Student: The target, the biopolymer transporter ExbD from Actinomycetota, has an aspartate set between two prolines, just ahead of a pair of methionines. That stretch belongs to the site for a 92-residue minibinder.

The target sequence is: MPERYDLRAMQYGPDPMMFFEDTFNRISAELNPGQEATVVVNPEKMNEPVAQIANLAEASGLSVIMVRETASDEAVIEVKKRAA

The starting binder is: MIDMSYEEFKKTELGQRFRKRFKQLLDFLYKSLKLGNLELTEEIIDSILDEALRELVEEAKGKSEEEIRENISPYVNAKRERFEEILRELAQ

Backbone model:
């Protein structure tokens, strides 16, 4: 079963890149190799493009499967933890 | 209050954090614009980041450190158009 991480209600802080770097590292640590996850974010709470945020997952050992901006306040980033 | 010189600021934790964020934005734009014939040397990258950081020091004069720390994302992303312009000019 894919995990789901809905981050829309969280506070990203004054430096969303820091928040997401930390968050993707934690998500990666929680997933098993090959496991997929859906990460939902609110683009209205940050100035950074969702694609830039999604790139942070790659640095945490997560491959980005898909990025979809479904509403002004909702974007979906699907990731998969890379095999060891 | 930010009233230190550029050379002093770039050595601080805050200055280093801004430099890292500017680099991340630049890297993102470089990849996103798919300027395949453009090769970014470290000298060119450093020049772009130094310009951005010098501009930040001037913009931050007279402002509190708290105001700057509470607005890292807006200050960084204000450079998006300038970075894109530079990259496109270099790719010509």
């Amino acid at each position: 079963m894919p995990e789901r991480y809905d981050l829309r209600a969280m506070q990203y802080g004054p430096d969303p890149m820091m928040f997401f770097e930390d968050t993707f590292n934690r998500i990666s640590a929680e997933l098993n190799p090959g496991q997929e996850a859906t990460v939902v974010v609110n683009p209205e709470k940050m100035n950074e493009p969702v694609a830039q945020i999604a790139n942070l997952a790659e640095a945490s050992g997560l491959s980005v499967i898909m990025v979809r901006e479904t509403a002004s306040d909702e974007a979906v980033i699907e990731v998969k933890k890379r095999a060891a | 209050m930010i009233d230190m010189s550029y050379e002093e600021f770039k050595k601080t934790e805050l200055g280093q954090r801004f430099r890292k964020r500017f680099k991340q934005l630049l890297d993102f734009l470089y990849k996103s614009l798919k300027l395949g014939n453009l090769e970014l040397t470290e000298e060119i990258i450093d020049s772009i980041l130094d310009e951005a950081l010098r501009e930040l020091v001037e913009e931050a004069k007279g402002k509190s450190e708290e105001e700057i720390r509470e607005n890292i994302s807006p200050y960084v992303n204000a450079k998006r158009e300038r970075f894109e312009e530079i990259l496109r000019e270099l790719a010509q």

How do they meet?

Tutor: Every structure and binding outcome here is computed, and nothing is measured. On the binder's second helix, R17 lies against target M18, while R21 rests on target D15 and M17 and forms salt bridges with D15 and E21. Binder K20 and Q24 also engage E21, and F28 covers target P49, A51 and Q52. From the fourth helix, binder I72 meets D15, S73 reaches both the P14 and N47 loops, and N77 and R80 follow the latter.

Student: Each variant is compared with the incumbent, the best design so far. Does R17A+R21S make the binder stick better?

Tutor: No, predicted binding is far worse. The variant has no reliable placement, so its contacts are unknown. Alanine and serine are too short to replace the arginines against target M17 and M18, and neither can form a salt bridge with D15 or E21. With both changed together, the blame cannot be divided.

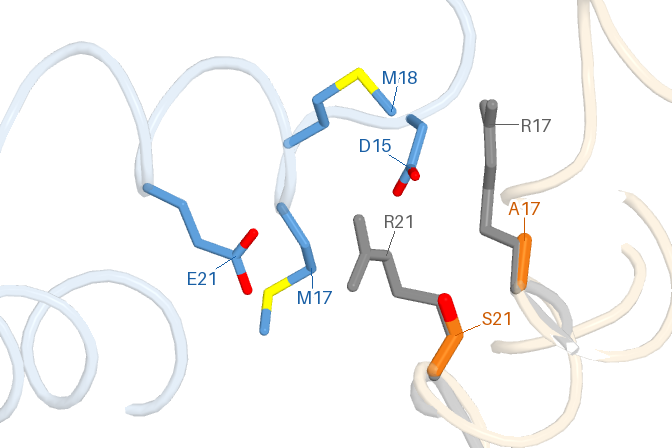
Binder R17A+R21S is laid onto the earlier pose near target D15, M17, M18 and E21, with old side chains gray, new ones orange and target residues blue. In every panel, a dashed line is a polar contact in that particular model; a bond that most other predictions lack is treated as absent in the text.

Student: Is S73V an upgrade over the incumbent?

Tutor: No, it's a large predicted downgrade. Binder S73 makes a backbone-to-backbone hydrogen bond with target P14, nestles against P16, and hydrogen bonds to N47 and E48. Valine has no hydroxyl, and its branched side chain may crowd this junction. No convincing pose emerges.

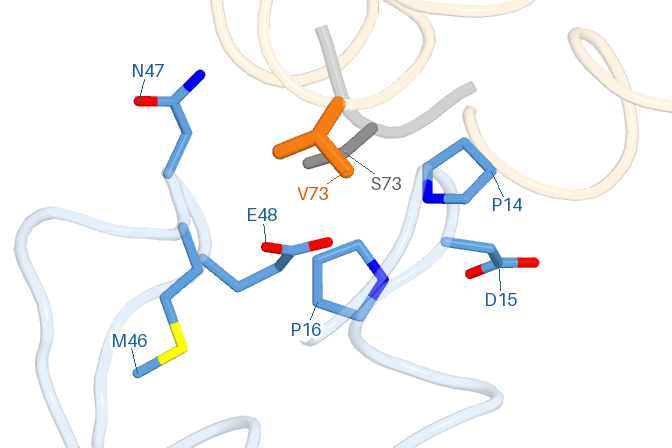
Binder S73V is shown among target P14, P16, N47 and E48.

Student: Weaker or stronger: the binder with S73R?

Tutor: Much weaker, in the prediction. Arginine can donate hydrogen bonds and might seem a match for target E48, yet the placement is again uncertain. Taken with valine, this suggests that the space between the two loops needs something as small as serine.

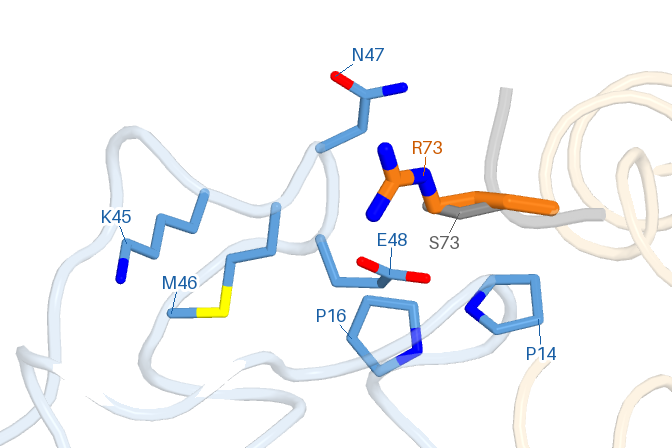
Binder S73R is shown near target P14, P16, N47 and E48.

Student: Any binding penalty from R21V?

Tutor: Yes, a large predicted penalty. The binder's arginine offers a long stalk to target M17 and a positive tip to D15 and E21. Valine is hydrophobic but has neither the reach nor the charge, which probably explains why no dependable pose remains. Changing this arginine alone is enough to do the damage.

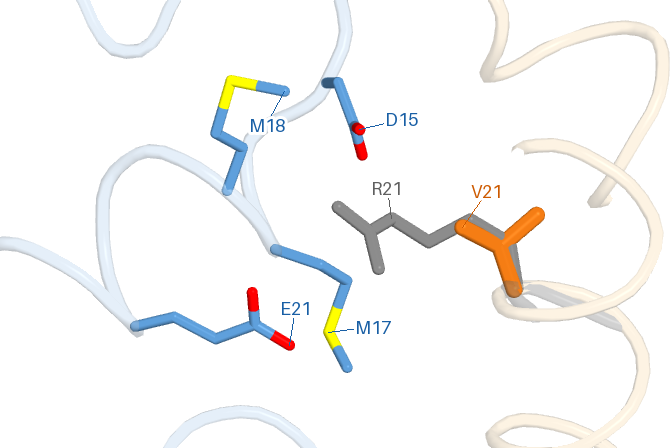
Binder R21V is laid onto the earlier pose beside target D15, M17 and E21.

Student: Does binding rise after K10M+P74E?

Tutor: No, it is predicted to fall. Binder K10, in the first helix, has no consistent target contact, and P74, in the fourth, only grazes target N47. The variant cannot be placed with confidence. Those sparse contacts don't explain the loss, and I can't assign it to either substitution.

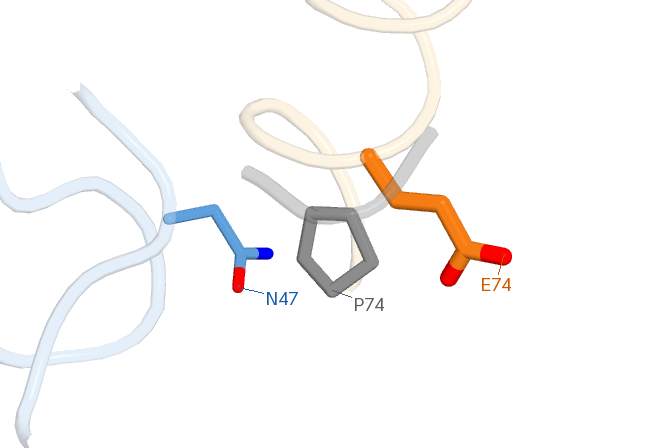
Binder P74E, one of the two substitutions, is shown beside target N47.

Student: Would R17N be a step backward?

Tutor: Yes, predicted binding worsens. Binder R17 lies along target M18, whereas asparagine gives up that contact and just brushes D15. A short, neutral side chain plausibly covers less of the methionine and is less attracted to this acidic patch.

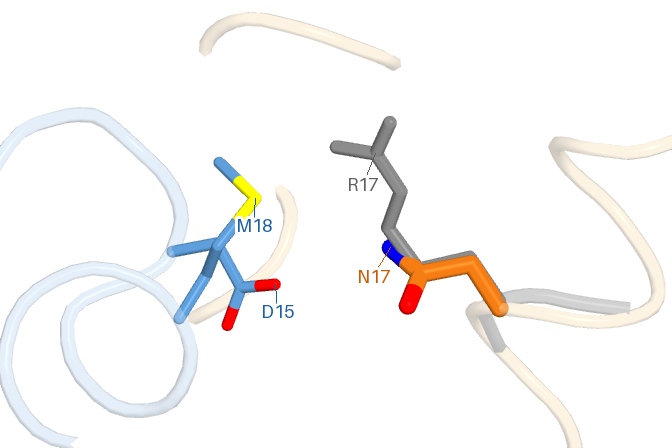
Binder R17N is shown with target D15 and M18.

Student: Does L25E help the binder hold on?

Tutor: No, it makes predicted binding much worse. Binder L25, in the second helix, only skims target Q52, and with glutamate the pose becomes unreliable. So little contact is an incomplete explanation. Perhaps a charge is costly where the leucine sits, or is unwelcome near an acidic target surface.

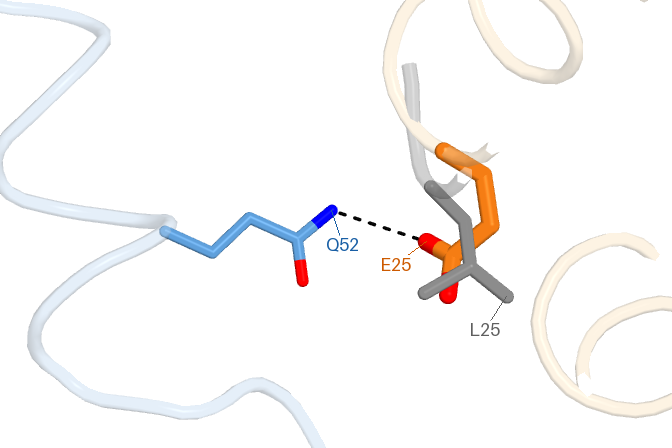
Binder L25E is shown next to target Q52.

Student: Is I72K an upgrade?

Tutor: No, the prediction is a steep downgrade. Binder I72 rests against target D15, so lysine might look like a natural partner, but no trustworthy pose results. I infer that the isoleucine's compact hydrophobic shape matters more here than another positive charge, especially as binder R21 already pairs with D15.

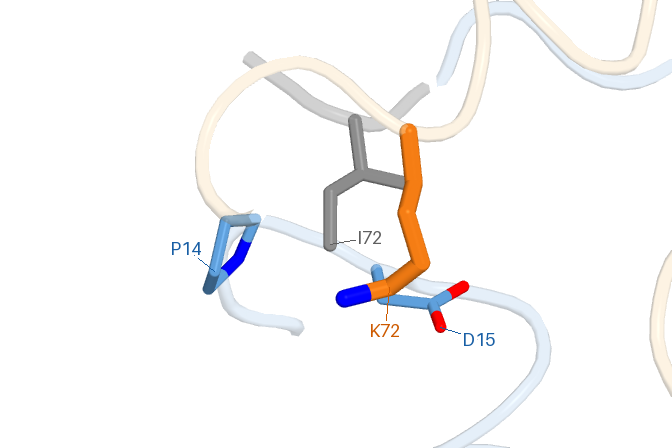
Binder I72K is shown beside target P14 and D15.

Student: Weaker or stronger with F28N?

Tutor: Far weaker, as modelled. The ring of binder F28 spreads over target P49, A51 and Q52, where a loop runs into a helix. Proline and alanine offer nonpolar surface that a small polar amide would cover poorly. That is a likely reason the variant finds no settled position.

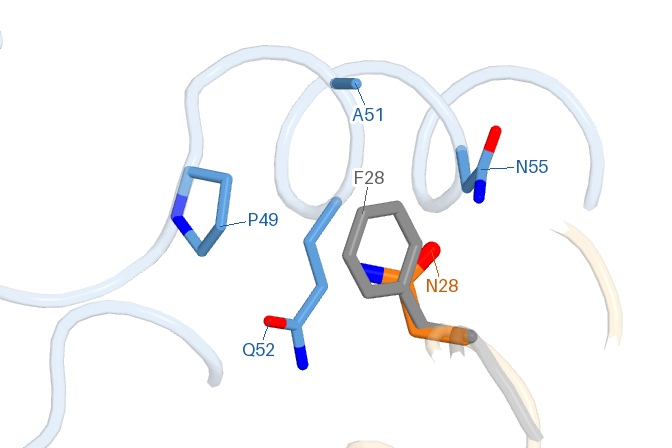
Binder F28N is laid onto the earlier pose near target P49, A51 and Q52.

Student: Any penalty from L25A?

Tutor: None; it's a predicted bonus, and this variant becomes the incumbent. Like leucine, alanine makes only glancing contact with target Q52. The changes are elsewhere: binder R80 gains a hydrogen bond to Q52, while binder N77 loses its bond to E48. A small, helix-friendly residue may let the surfaces settle differently without bringing in the charge that glutamate does.

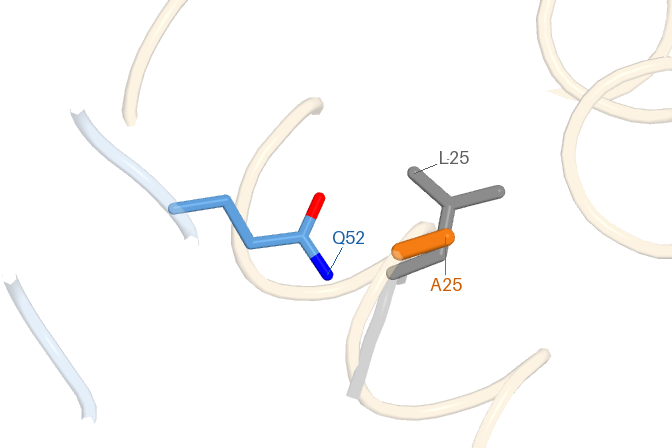
Binder L25A is shown next to target Q52.

Student: With L25A carried forward, does binding rise after P74E?

Tutor: Yes, it rises in the prediction, so P74E joins the incumbent. Glutamate, like proline, hardly meets target N47. Binder S73 loses its packing against P16, and R80 its packing against P49, so the contacts don't account for the gain. Replacing a proline may relax the fourth helix. The earlier loss with K10M+P74E could reflect either K10M or the different background.

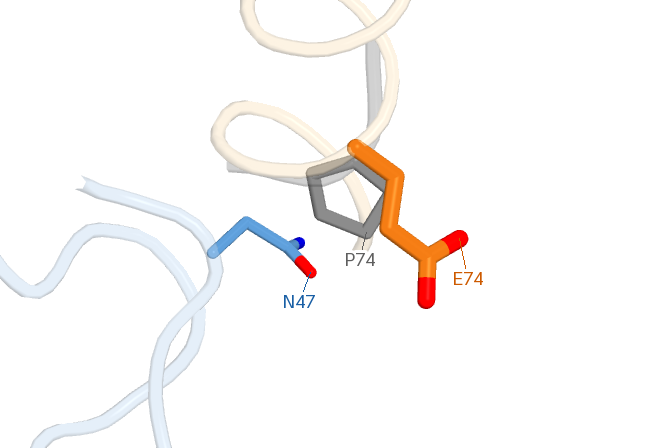
Binder P74E is shown beside target N47.

Student: Would K10S+N71M be a step backward?

Tutor: Yes, expected binding worsens greatly. Binder K10 has no lasting contact with the target, and N71, in the fourth helix, only brushes target P14. The variant has no credible pose, and the old contacts reveal neither why nor which substitution is responsible.

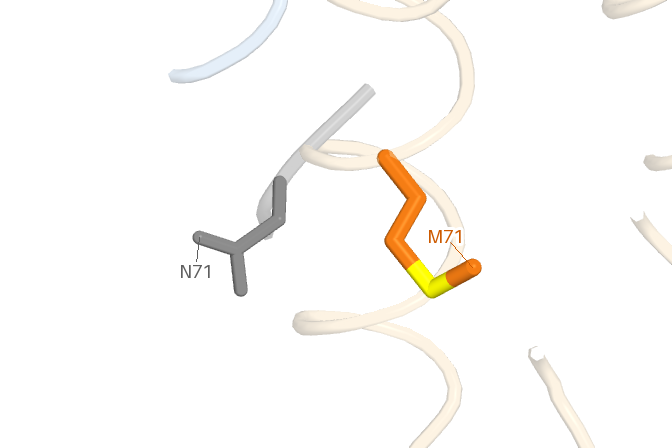
Binder N71M is laid onto the earlier pose, with no target residue close enough to be drawn.

Student: Does Q24R+E74K make it stick better?

Tutor: No, computed binding is far worse. Binder Q24 lies against target M17 and hydrogen bonds to E21, while E74 is at the fringe of N47. The new placement is uncertain. Arginine might crowd binder K20 and R21 around E21, and lysine reverses the charge at 74, so either could contribute. More positive charge is evidently no guarantee against an acidic site.

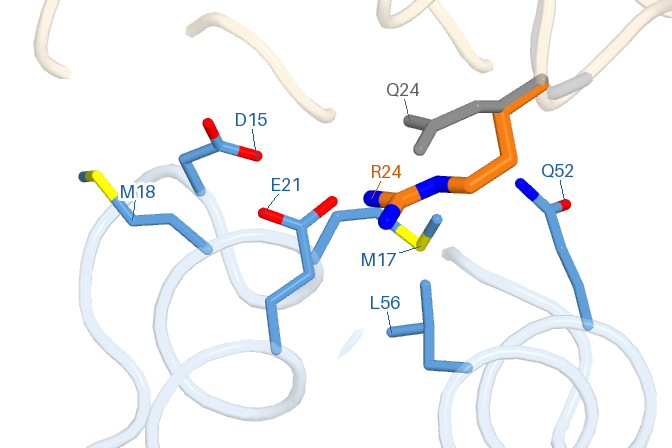
Binder Q24R is laid onto the earlier pose near target M17, M18 and E21.

Student: Is N71M alone an upgrade over the incumbent?

Tutor: No, it's a large predicted downgrade. Exchanging the binder's polar asparagine for a longer, hydrophobic methionine leaves no reliable pose even with K10 intact. The faint original contact with target P14 doesn't explain an effect this big.

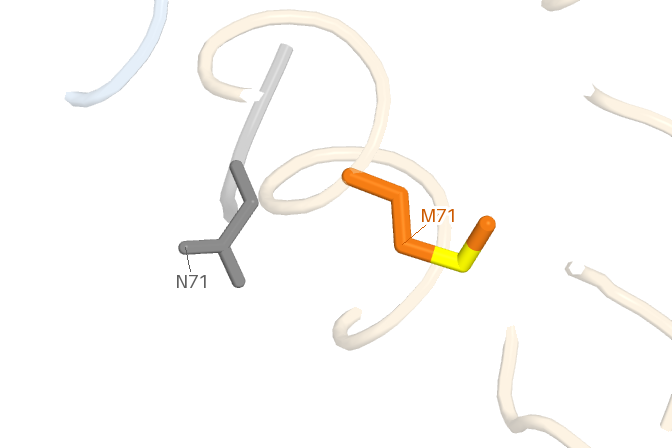
Binder N71M is laid onto the earlier pose, with no target residue near enough to appear.

Student: Weaker or stronger with F28L?

Tutor: Much weaker, by prediction. Leucine still meets target P49, A51 and Q52. Binder R17 even gains a salt bridge with D15, and R80 regains its contact with P49, so the list of partners doesn't explain the loss. Since asparagine also fares badly, I infer that this patch prefers a broad, flat ring, and that hydrophobicity alone is insufficient.

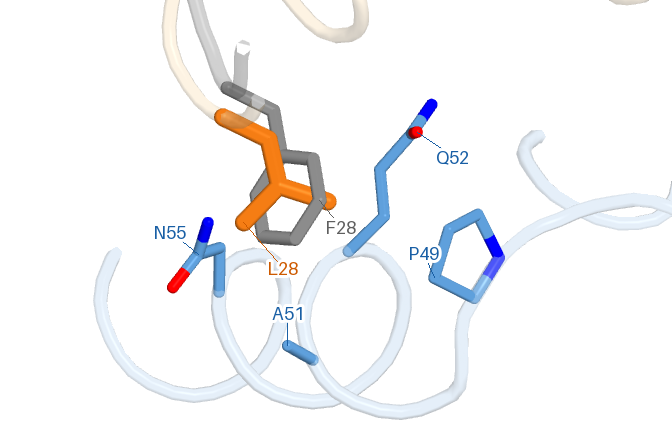
Binder F28L is shown against target P49, A51 and Q52.

Student: Any penalty from F18I+N71M?

Tutor: None; the pair is a predicted bonus and is carried into the incumbent. Position 18, in the binder's second helix, has no regular target contact as either phenylalanine or isoleucine, and M71 only grazes target P14. Binder R17 gains a salt bridge with D15, although F28L shows that this bridge does not ensure improvement.

N71M alone does badly on the same background, so its effect depends on position 18. Perhaps the smaller isoleucine makes room for methionine within the binder. Without a variant carrying only F18I, I can't say whether methionine adds anything.

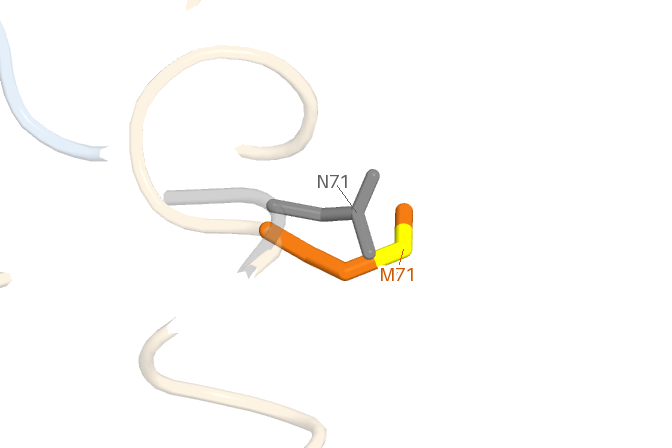
Binder N71M, one of the two substitutions, is shown with no target residue close enough to be drawn.

Student: Does binding rise after E39K?

Tutor: No, predicted binding stays about flat, and the incumbent stands. Position 39 sits in a binder loop and has no persistent target contact with either side chain, which is consistent with a charge reversal mattering little there.

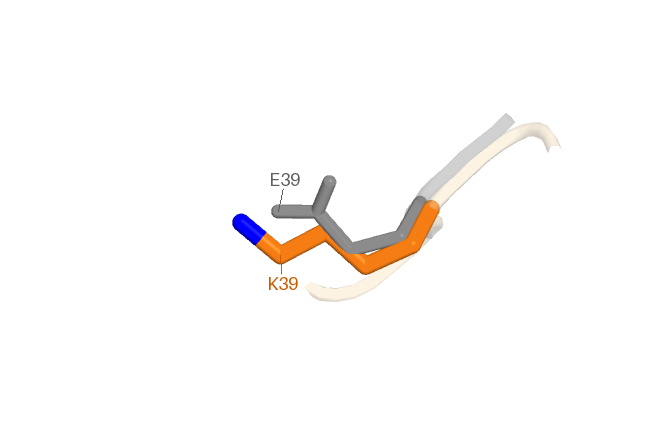
Binder E39K is shown with no target residue near enough to appear.

Student: Which design comes out best overall?

Tutor: The one with F18I+L25A+N71M+P74E. It is predicted to bind far better than the start, with a confidently modelled interface, although all four substitutions lie at the margin of the contact surface or away from it.

Its sequence is: MIDMSYEEFKKTELGQRIRKRFKQALDFLYKSLKLGNLELTEEIIDSILDEALRELVEEAKGKSEEEIREMISEYVNAKRERFEEILRELAQ

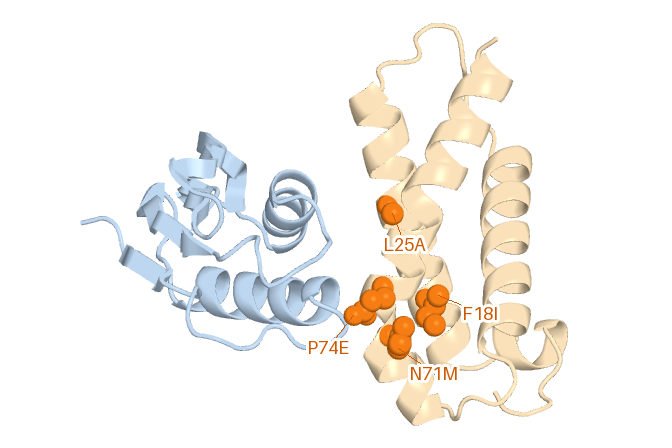
The whole final complex is shown with the target pale blue, the binder pale orange and the side chains that differ from the start as orange spheres.

Student: So what does this target want from a binder?

Tutor: The predictions favor long, positive side chains facing target D15 and E21, particularly binder R21, which also lies against M17, with R17 alongside. They favor an aromatic ring at binder 28 over target P49, A51 and Q52, a small hydrogen-bonding serine at 73 between the target's loops, and a hydrophobic isoleucine at 72 against D15. Binder K20, Q24, N77 and R80 complete the modelled interface, though none is tested alone.

Around that core, the predictions favor alanine at binder 25, glutamate at 74 in the L25A background, and methionine at 71 only together with isoleucine at 18. They argue against shortening the arginines at 17 and 21, enlarging S73, replacing the ring of F28, or placing glutamate at 25 or lysine at 72.